The binder covered a largely helical patch on a bacterial polymerase beta nucleotidyltransferase domain-containing protein. Aromatic and aliphatic side chains lay exposed along this surface, with charged residues around them.

The target sequence was: MVKAEIESVVKRYISVLKETGFTIDHAYIYGSCARGDNSSDSDIDIMLVSDMFDTDDDGILSSPWLYTVKVDHRIEPVAVGSRRFKSDTGSPLIEIVKKEGVKIM

The starting binder was an antibody Fv: VH: QVQLVQSGPEVKKPGTSMKISCKASGFTFSKNDMQWVRQARGQRLEWIGWIDPKDGDTNYAQKFQERVTITRDMSTSTAYMELSSLRSEDTAVYYCAADQNKTVPMAYWGQGTLVTVSS VL: DIQMTQSPSSLSASVGDRVTITCRASQSVKPLLNWYQQKPGRAPKLLIYAASRLQSGVPSRFSGSGSGTDFTLTISSLQPEDFATYYCQQVRYLPLTFGQGTKLEIK

The predicted pose of the binder on its target:
């Protein structure tokens, strides 16, 4: 489903985040890369799930973006708190990811 | 405290090379990219490239790719930038800069090194 | 390459004034936009990162806002030490690129 090149990029990104101190509990690829119908210019949509993202602090929620340029500029992260991911039934994006996302970790 | 101390000013002839050092202290050298930027008189800042000190991996702006080499020495916590085939338009102040912790890019800057290229 | 265009190129203001400086990117760089202050003969100093996050040790009179392609730096009550040149920088796409600068002068 996910192309090998995309999986390799995403695993490298998660490794960079962990090395710099992020605690990532789960990660999902979604969108065209999850379906395998992506082009070379397609965004790499990633949902990152962690307790550290159970916050309203936009600095923390946006911080995964600071590392995209160092790995692959196509990466577009969305940070979601573990509580919200588990219990939020009102978010269309979280529901799509739970249903159709490819779990990478 | 975080410090980046660069080597002193240089005067060079066209066609030669220059190499600037940037010694870091006050943070974990291996965990923060070291970046290089230049500024010609009256011009905007121009990004040259960076190095990941942990593995020595580099990324250069395409404009400089054929002439620039960025390296580091882990034992002295020092980054280096070498620019070859110098031209008069390479006359500028060259800066190194480091990230601060996991979230703040280019937070700390060296004092700058003036490189003058003239016949 | 992403072009970064600042407005105005220069401005004059008095101590105590509220000042805004704008930065426009040629395509969306949200949220990866930094602001720097540079005084003559000195290295740039980081003020704002990720469009709106204040760097440690920077006075709270500095703030940043914006999204997509349009960003602003605001100084709520100008102090004598704030007369400098200000640069924006995008860090979403390689090569990293800076605006041309906005020189803030005493009136």
């Amino acid at each position: 489903m996910v192309k090998a090149e995309i999986e390799s990029v995403v695993k490298r990104y998660i490794s960079v985040l962990k090395e710099t101190g992020f605690t990532i509990d789960h990660a999902y690829i979604y969108g065209s890369c999850a379906r395998g119908d992506n082009s070379s210019d397609s965004d790499i949509d990633i949902m990152l799930v962690s307790d550290m993202f159970d916050t309203d602090d936009d600095g923390i929620l946006s911080s995964p973006w600071l590392y995209t340029v160092k790995v692959d500029h196509r990466i577009e992260p969305v940070a979601v708190g573990s509580r919200r991911f588990k219990s939020d039934t009102g978010s269309p994006l979280i529901e799509i990811v739970k249903k159709e996302g490819v779990k990478i970790m | 405290q975080v410090q980046l101390v660069q080597s002193g000013p240089e005067v060079k002839k066209p066609g030669t090379s220059m190499k600037i050092s940037c010694k870091a202290s006050g943070f974990t050298f291996s965990k923060n990219d070291m970046q290089w930027v230049r500024q010609a008189r009256g011009q905007r800042l121009e990004w040259i490239g960076w190095i990941d000190p942990k593995d020595g991996d580099t990324n250069y702006a395409q404009k400089f790719q054929e002439r620039v080499t960025i390296t580091r020495d882990m034992s002295t916590s020092t980054a280096y930038m070498e620019l070859s085939s110098l031209r008069s338009e390479d006359t500028a102040v060259y800066y190194c800069a480091a990230d601060q912790n996991k979230t703040v890019p280019m937070a700390y800057w060296g004092q700058g090194t003036l490189v003058t290229v003239s016949s | 390459d992403i072009q970064m265009t600042q407005s105005p190129s220069s401005l004059s203001a008095s101590v105590g004034d509220r000042v805004t400086i704008t930065c426009r990117a040629s395509q969306s760089v949200k949220p990866l936009l930094n602001w720097y202050q540079q005084k003559p003969g000195r290295a740039p100093k980081l003020l704002i990162y990720a469009a709106s996050r204040l760097q440690s040790g920077v006075p709270s009179r500095f703030s940043g806002s914006g999204s997509g392609t349009d960003f602003t730096l605001t100084i709520s009550s100008l102090q004598p030490e704030d007369f400098a040149t200000y640069y924006c920088q995008q860090v979403r796409y390689l090569p990293l690129t800076f605006g041309q600068g906005t020189k803030l002068e005493i009136k």

Binder residues carry the prefix HC for the heavy chain or LC for the light chain, and residues without a prefix belong to the target. Numbering runs sequentially along each chain and follows no antibody scheme. Every structure and every shift in binding described here was computed, with nothing measured at the bench.

In the starting model, HC W50 lay against V69 and K70, while HC D33 and HC D99 paired with the charge of K70. The light chain covered W65, L66, V69 and H73. Each candidate was built on the best design so far, the incumbent.

The first candidate combined HC K102I in CDR-H3 with LC A50Q in CDR-L2. The lysine had rested on T20, and the alanine had no steady partner. The pair was predicted to improve binding and became the incumbent. HC I102 packed against F22 and made a backbone hydrogen bond to Y67, while LC Q50 hydrogen-bonded to S62. HC D52 also replaced HC D99 as a partner of K70. A hydrophobic side chain beside an aromatic ring and a longer polar one near a serine could each have helped.

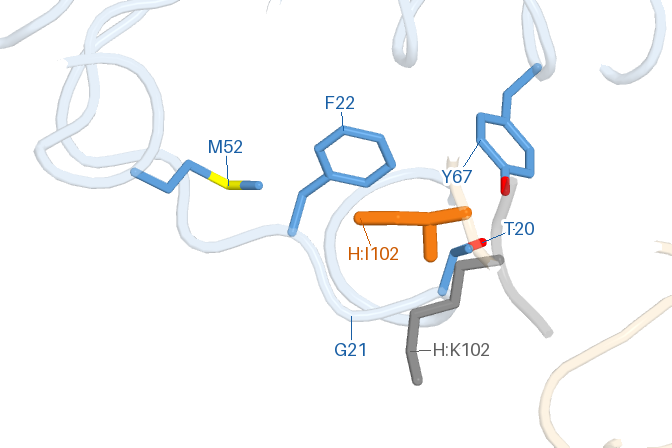
HC K102I is shown near T20, F22 and Y67, with the old side chain gray, the new one orange and target residues blue. Each close-up shows one of several predicted models, with close polar atoms joined by dashes; only those that persist from model to model count as bonds in the text.

Next came HC I102L, HC T103I and LC R92P. HC I102 had touched F22 and Y67, HC T103 had lain on G59, I60 and S63, and LC R92 in CDR-L3 had engaged W65, H73 and E76. Binding was predicted to be severely impaired. The complex could not be placed reliably, so the new contacts were unknown, although proline could not have kept the arginine's salt bridge to E76.

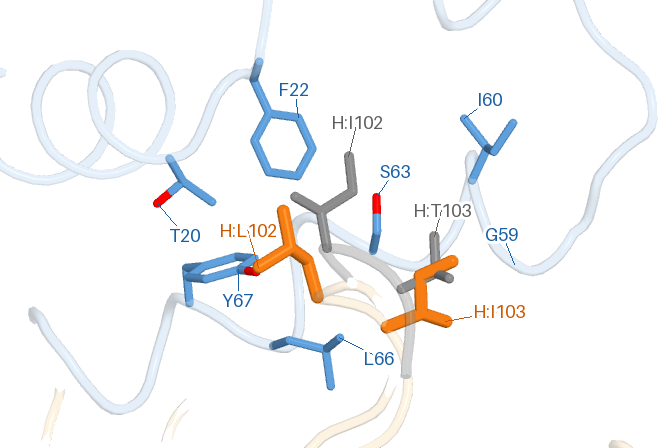
HC I102L and HC T103I are shown with F22, G59, I60 and Y67.

HC T103Y and LC R92E altered two of the same contact points, joined by LC L96F at a leucine that only grazed V69. This set was also predicted to impair binding badly, and it gave no trustworthy structure. A glutamate facing E76 might have been repelled, or the added rings might have crowded the interface.

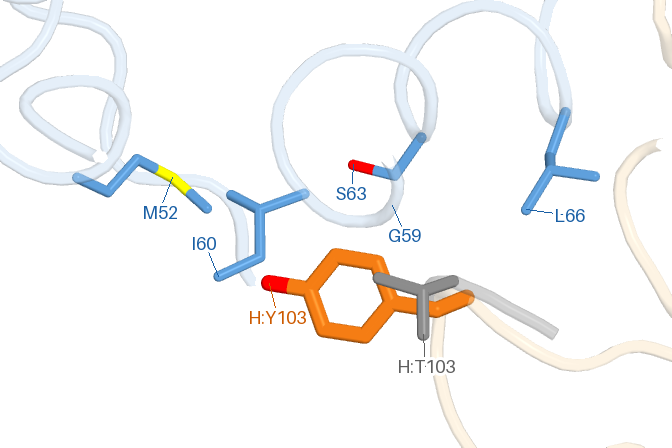
HC T103Y is shown beside G59, I60 and S63.

The single change HC N32D replaced a CDR-H1 asparagine that had no lasting contact with the target. It was predicted to improve binding and was carried forward. The aspartate hydrogen-bonded to Y67, and HC I102 now packed on that tyrosine too. A carboxylate accepts hydrogen bonds more strongly than an amide of similar size, which probably suited the tyrosine's hydroxyl.

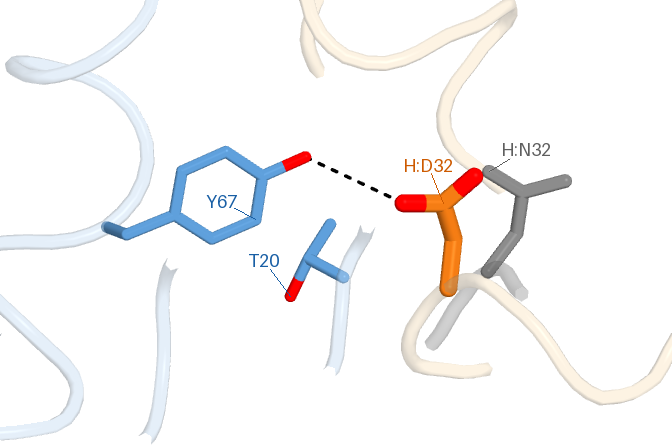
HC N32D is shown with T20 and Y67.

The following candidate carried HC T103G, LC R92K and LC Y93S. The threonine had touched G59 and S63, the arginine had bonded to D43, E76 and the H73 backbone, and the tyrosine had leaned on H73. Together the changes were predicted to impair binding greatly. The glycine only brushed L66 and Y67, the lysine kept E76 and H73 but lost D43, and the serine still reached H73. Thinner packing at several places could explain the loss.

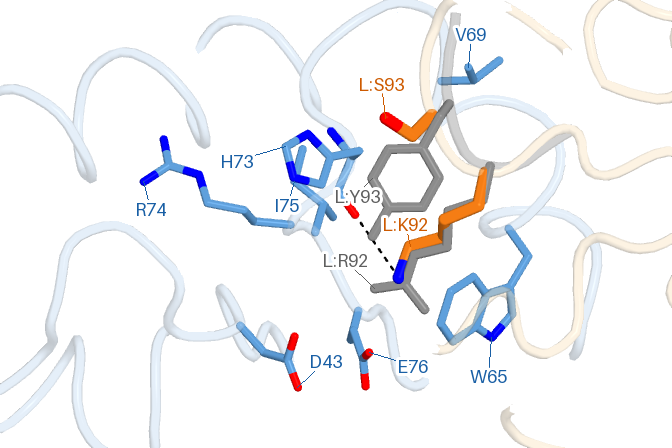
LC R92K and LC Y93S are shown near D43, H73 and E76.

LC R92K was then paired with LC L32V, which shortened a CDR-L1 leucine resting on W65. The prediction was impaired binding. The valine touched W65 and L66, but the lysine made none of the arginine's salt bridges and missed the H73 backbone. Arginine's broad, flat tip may have bridged these partners in a way that charge alone could not, though the valine may also have contributed.

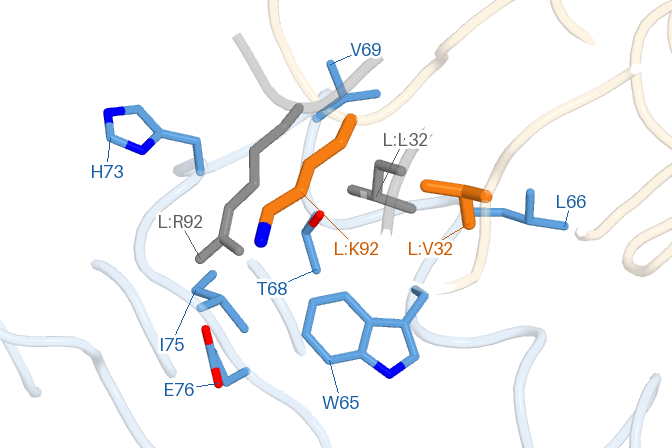
LC R92K and LC L32V are shown with W65, L66, H73 and E76.

Another candidate joined HC T103G, at the threonine over G59 and S63, to LC L94I, at a leucine on V69. It too was predicted to impair binding. The isoleucine kept V69, whereas the glycine scarcely met the target and HC I102 stopped packing on Y67. That made looser CDR-H3 packing the more likely cause.

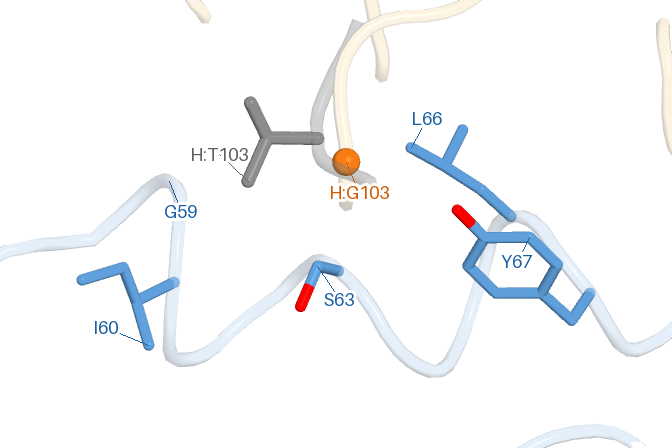
HC T103G is shown against G59, S63, L66 and Y67.

HC D33F replaced an aspartate salt-bridged to K70, and LC K30Y replaced a lysine with no regular partner. A large impairment of binding was predicted. The phenylalanine packed on K70, and the tyrosine found no steady contact. HC D99 took over from HC D52 at K70, and light-chain hydrogen bonds to S62 and H73 disappeared. Those lost polar contacts may have mattered, but neither change could be singled out.

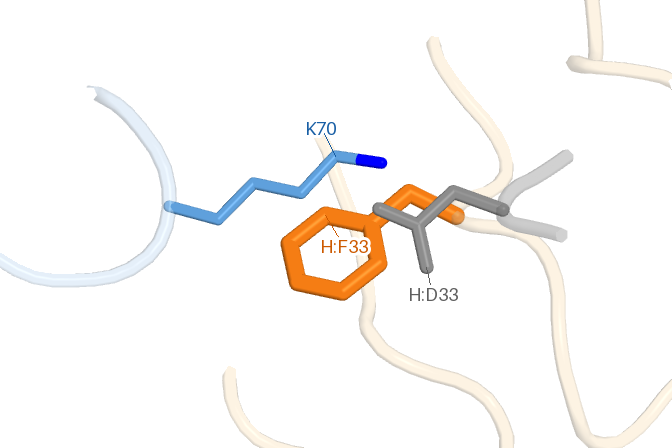
HC D33F is shown next to K70.

HC I102G removed the side chain lying on F22 and Y67, while LC R92K and LC Y93S again altered the residues facing D43, E76 and H73. The trio was predicted to impair binding sharply. No dependable arrangement emerged, leaving no contacts to explain the result.

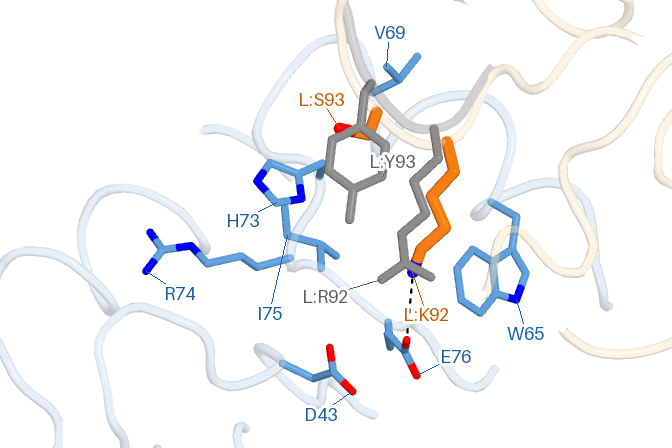
LC R92K and LC Y93S are shown with D43, W65, H73 and E76.

LC Y93N changed only the tyrosine against H73. That was enough for binding to be heavily impaired in the prediction. The asparagine still touched H73, LC K30 gained a salt bridge to E76, and HC D52 lost its own to K70. A small amide was probably a poor substitute for a broad ring against histidine, even though the contact survived.

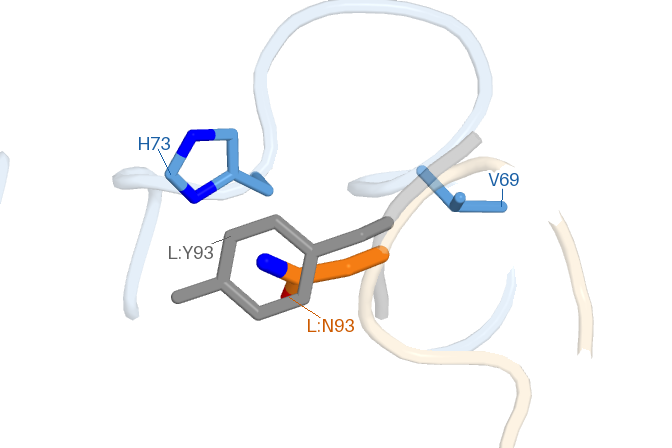
LC Y93N is shown beside V69 and H73.

Next, HC I102G and HC T103G stripped the side chains covering F22, Y67, G59 and S63, and LC R53K replaced an arginine bonded to D58 and S62. Predicted binding was essentially unchanged, so the incumbent stayed. HC G102 made a backbone hydrogen bond to K70, HC V104 reached V69, and LC K53 kept the D58 salt bridge. Adjacent glycines may have let the loop settle differently and recover what it had lost.

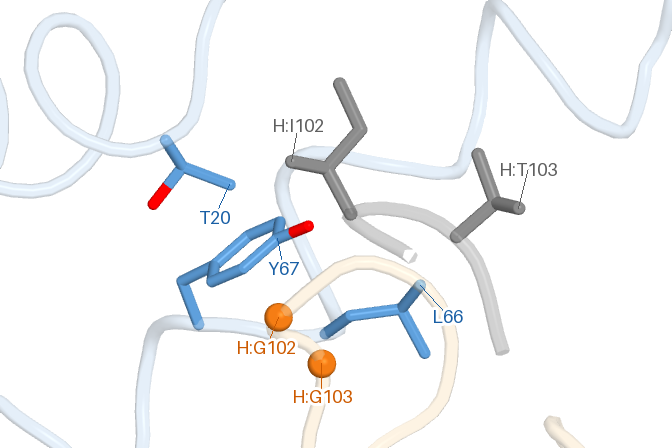
HC I102G and HC T103G are shown near T20, L66 and Y67, with the old binder laid onto the new pose.

HC D33F returned alongside HC D99S and LC V91L. HC D33 had paired with K70, while HC D99 had only skimmed L66 and LC V91 had hardly reached V69. This combination was predicted to improve binding, and all three changes entered the incumbent. HC F33 packed on both Y67 and K70, HC D32 settled against Y67, and HC D55 formed a salt bridge to K70, despite approaching the like charge of E19. The serine and leucine made little or no contact, so any help from them was probably indirect, perhaps in accommodating the ring.

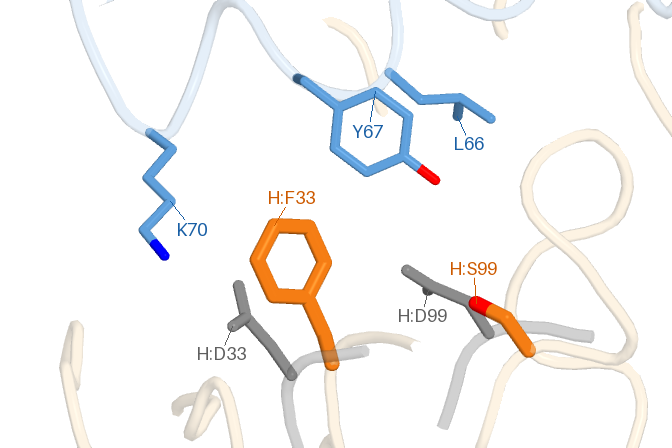
HC D33F and HC D99S are shown with L66, Y67 and K70.

HC P105A and LC L94I changed a proline lying on L66 and the leucine on V69. They were predicted to impair binding substantially. The isoleucine held V69, but the alanine nearly lost L66, and LC Q50 let go of G59. Proline may have both covered L66 and stiffened CDR-H3, although a cost from the differently branched isoleucine remained possible.

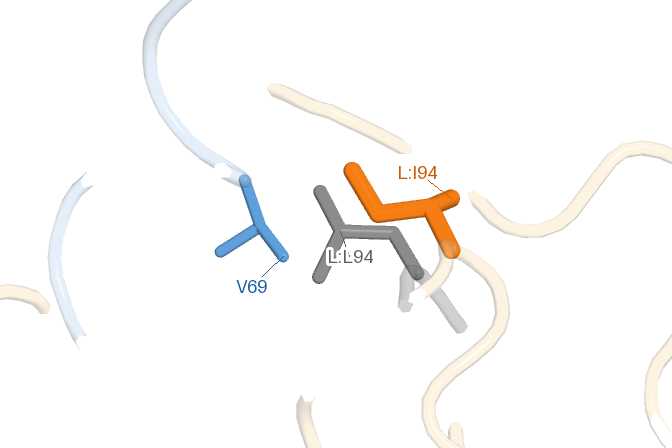
LC L94I is shown next to V69.

LC L32V and LC Y93S shrank the leucine on W65 and L66 and the tyrosine on H73. Binding was again predicted to be much impaired. The valine retained both partners, while the serine left H73, and HC D32 and HC F33 stopped packing on Y67. As with the earlier asparagine, the missing ring was a plausible cause.

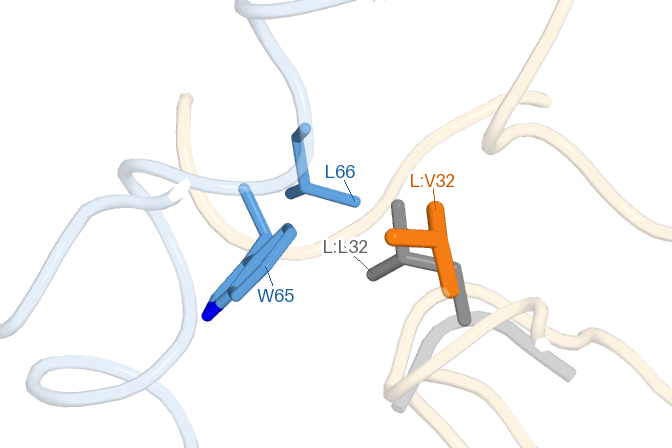
LC L32V is shown against W65 and L66.

The same leucine was shortened again when LC L32V accompanied HC T103G, whose threonine had sat on G59. This was predicted to impair binding strongly. The valine kept W65 and L66, and the glycine made a backbone hydrogen bond to Y67, but HC D32 lost its hold on that tyrosine. The new bond apparently did not repay the disruption.

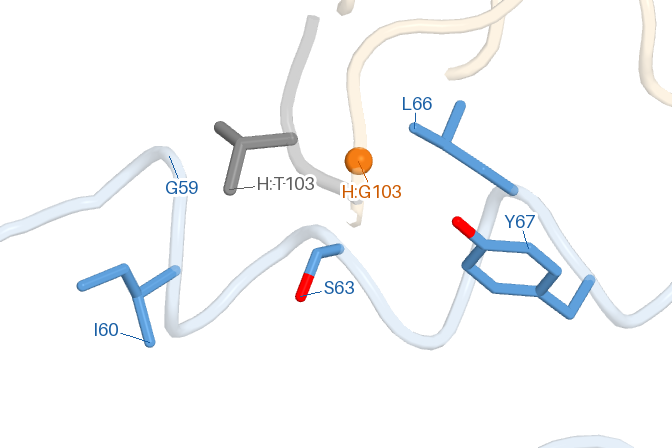
HC T103G is shown near G59, I60, S63 and Y67.

HC S99D restored aspartate where serine had no steady contact, and HC T103G again removed the side chain on G59. The result was a steep predicted impairment of binding. HC D99 formed a salt bridge to K70, yet the glycine made only glancing contact, and HC D32 and HC F33 both lost Y67. An added charge pair seemed unable to offset those losses.

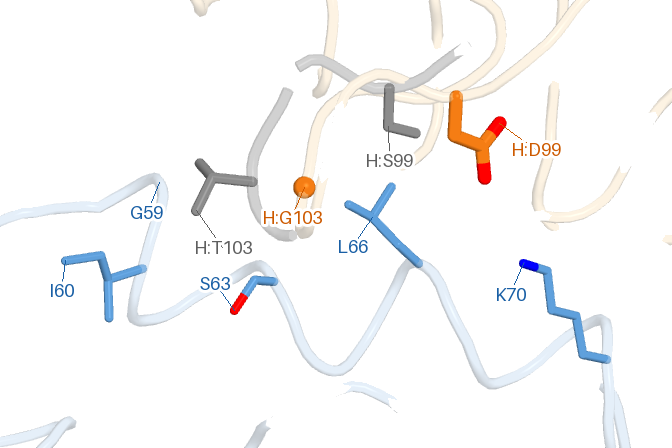
HC T103G and HC S99D are shown with G59, S63, L66 and K70.

LC K30Y and LC L91V changed a lysine without a stable partner and a leucine that just grazed V69. They were predicted to impair binding severely. The tyrosine hydrogen-bonded to D58, the valine stayed marginal, and the binder shifted, taking HC D32 and HC F33 off Y67. Either the new bond or altered support within the light chain might have favored the shift.

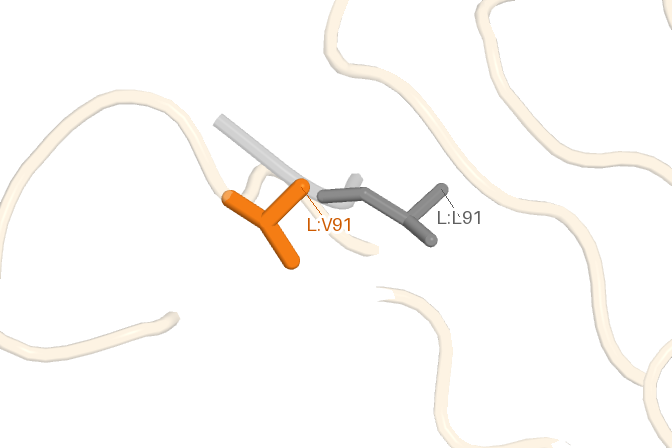
LC L91V is shown with no target residue close enough to draw.

HC T103G was also tried alone, at the threonine resting on G59. By itself it was predicted to impair binding greatly. The glycine only skimmed S63 and L66, HC I102 lost its backbone hydrogen bond to Y67, and LC R92 lost its bond to H73. With isoleucine next door, threonine probably helped hold the loop in shape, a need the double-glycine candidate may have escaped by rearranging.

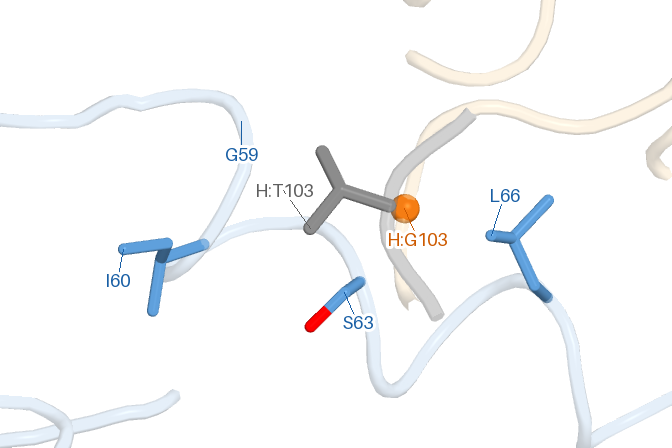
HC T103G is shown beside G59, I60, S63 and L66.

The best design was therefore the twelfth candidate, carrying HC N32D, HC D33F, HC D99S, HC K102I, LC A50Q and LC V91L. Together these were predicted to improve binding greatly over the start, with moderate confidence in the modelled interface.

Its sequence was: VH: QVQLVQSGPEVKKPGTSMKISCKASGFTFSKDFMQWVRQARGQRLEWIGWIDPKDGDTNYAQKFQERVTITRDMSTSTAYMELSSLRSEDTAVYYCAASQNITVPMAYWGQGTLVTVSS VL: DIQMTQSPSSLSASVGDRVTITCRASQSVKPLLNWYQQKPGRAPKLLIYQASRLQSGVPSRFSGSGSGTDFTLTISSLQPEDFATYYCQQLRYLPLTFGQGTKLEIK

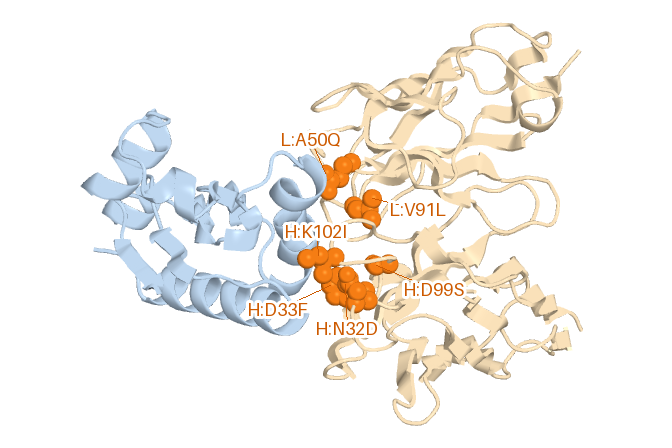
The final complex is shown with the target pale blue, the binder pale orange and side chains that differ from the start as orange spheres.

On the heavy chain, the predictions favored a binder that surrounded Y67 and K70. That meant aspartate at HC 32 to accept a hydrogen bond, with HC W50 and the acidic HC D52 and HC D55 around the lysine. Phenylalanine at HC 33 was favored only in company with HC S99 and LC L91. CDR-H3 did best with hydrophobic HC I102 on F22, compact HC T103 on G59 and HC P105 on L66.

On the light chain, the clearest preference was for tyrosine at LC 93 against H73. The best model also had leucines at LC 32 and LC 94 over W65, L66 and V69, glutamine at LC 50 bonding to the G59 backbone, and arginine at LC 92 spanning W65, T68 and H73, though none of these was tested alone.

The predictions argued against small polar residues at LC 93 and a lone glycine at HC 103. Every combination that replaced LC R92 or included LC K30Y, LC L32V or LC L94I also fell behind. Above all, they favored keeping the fit around Y67 and H73, since a new hydrogen bond or salt bridge seldom made up for disturbing it.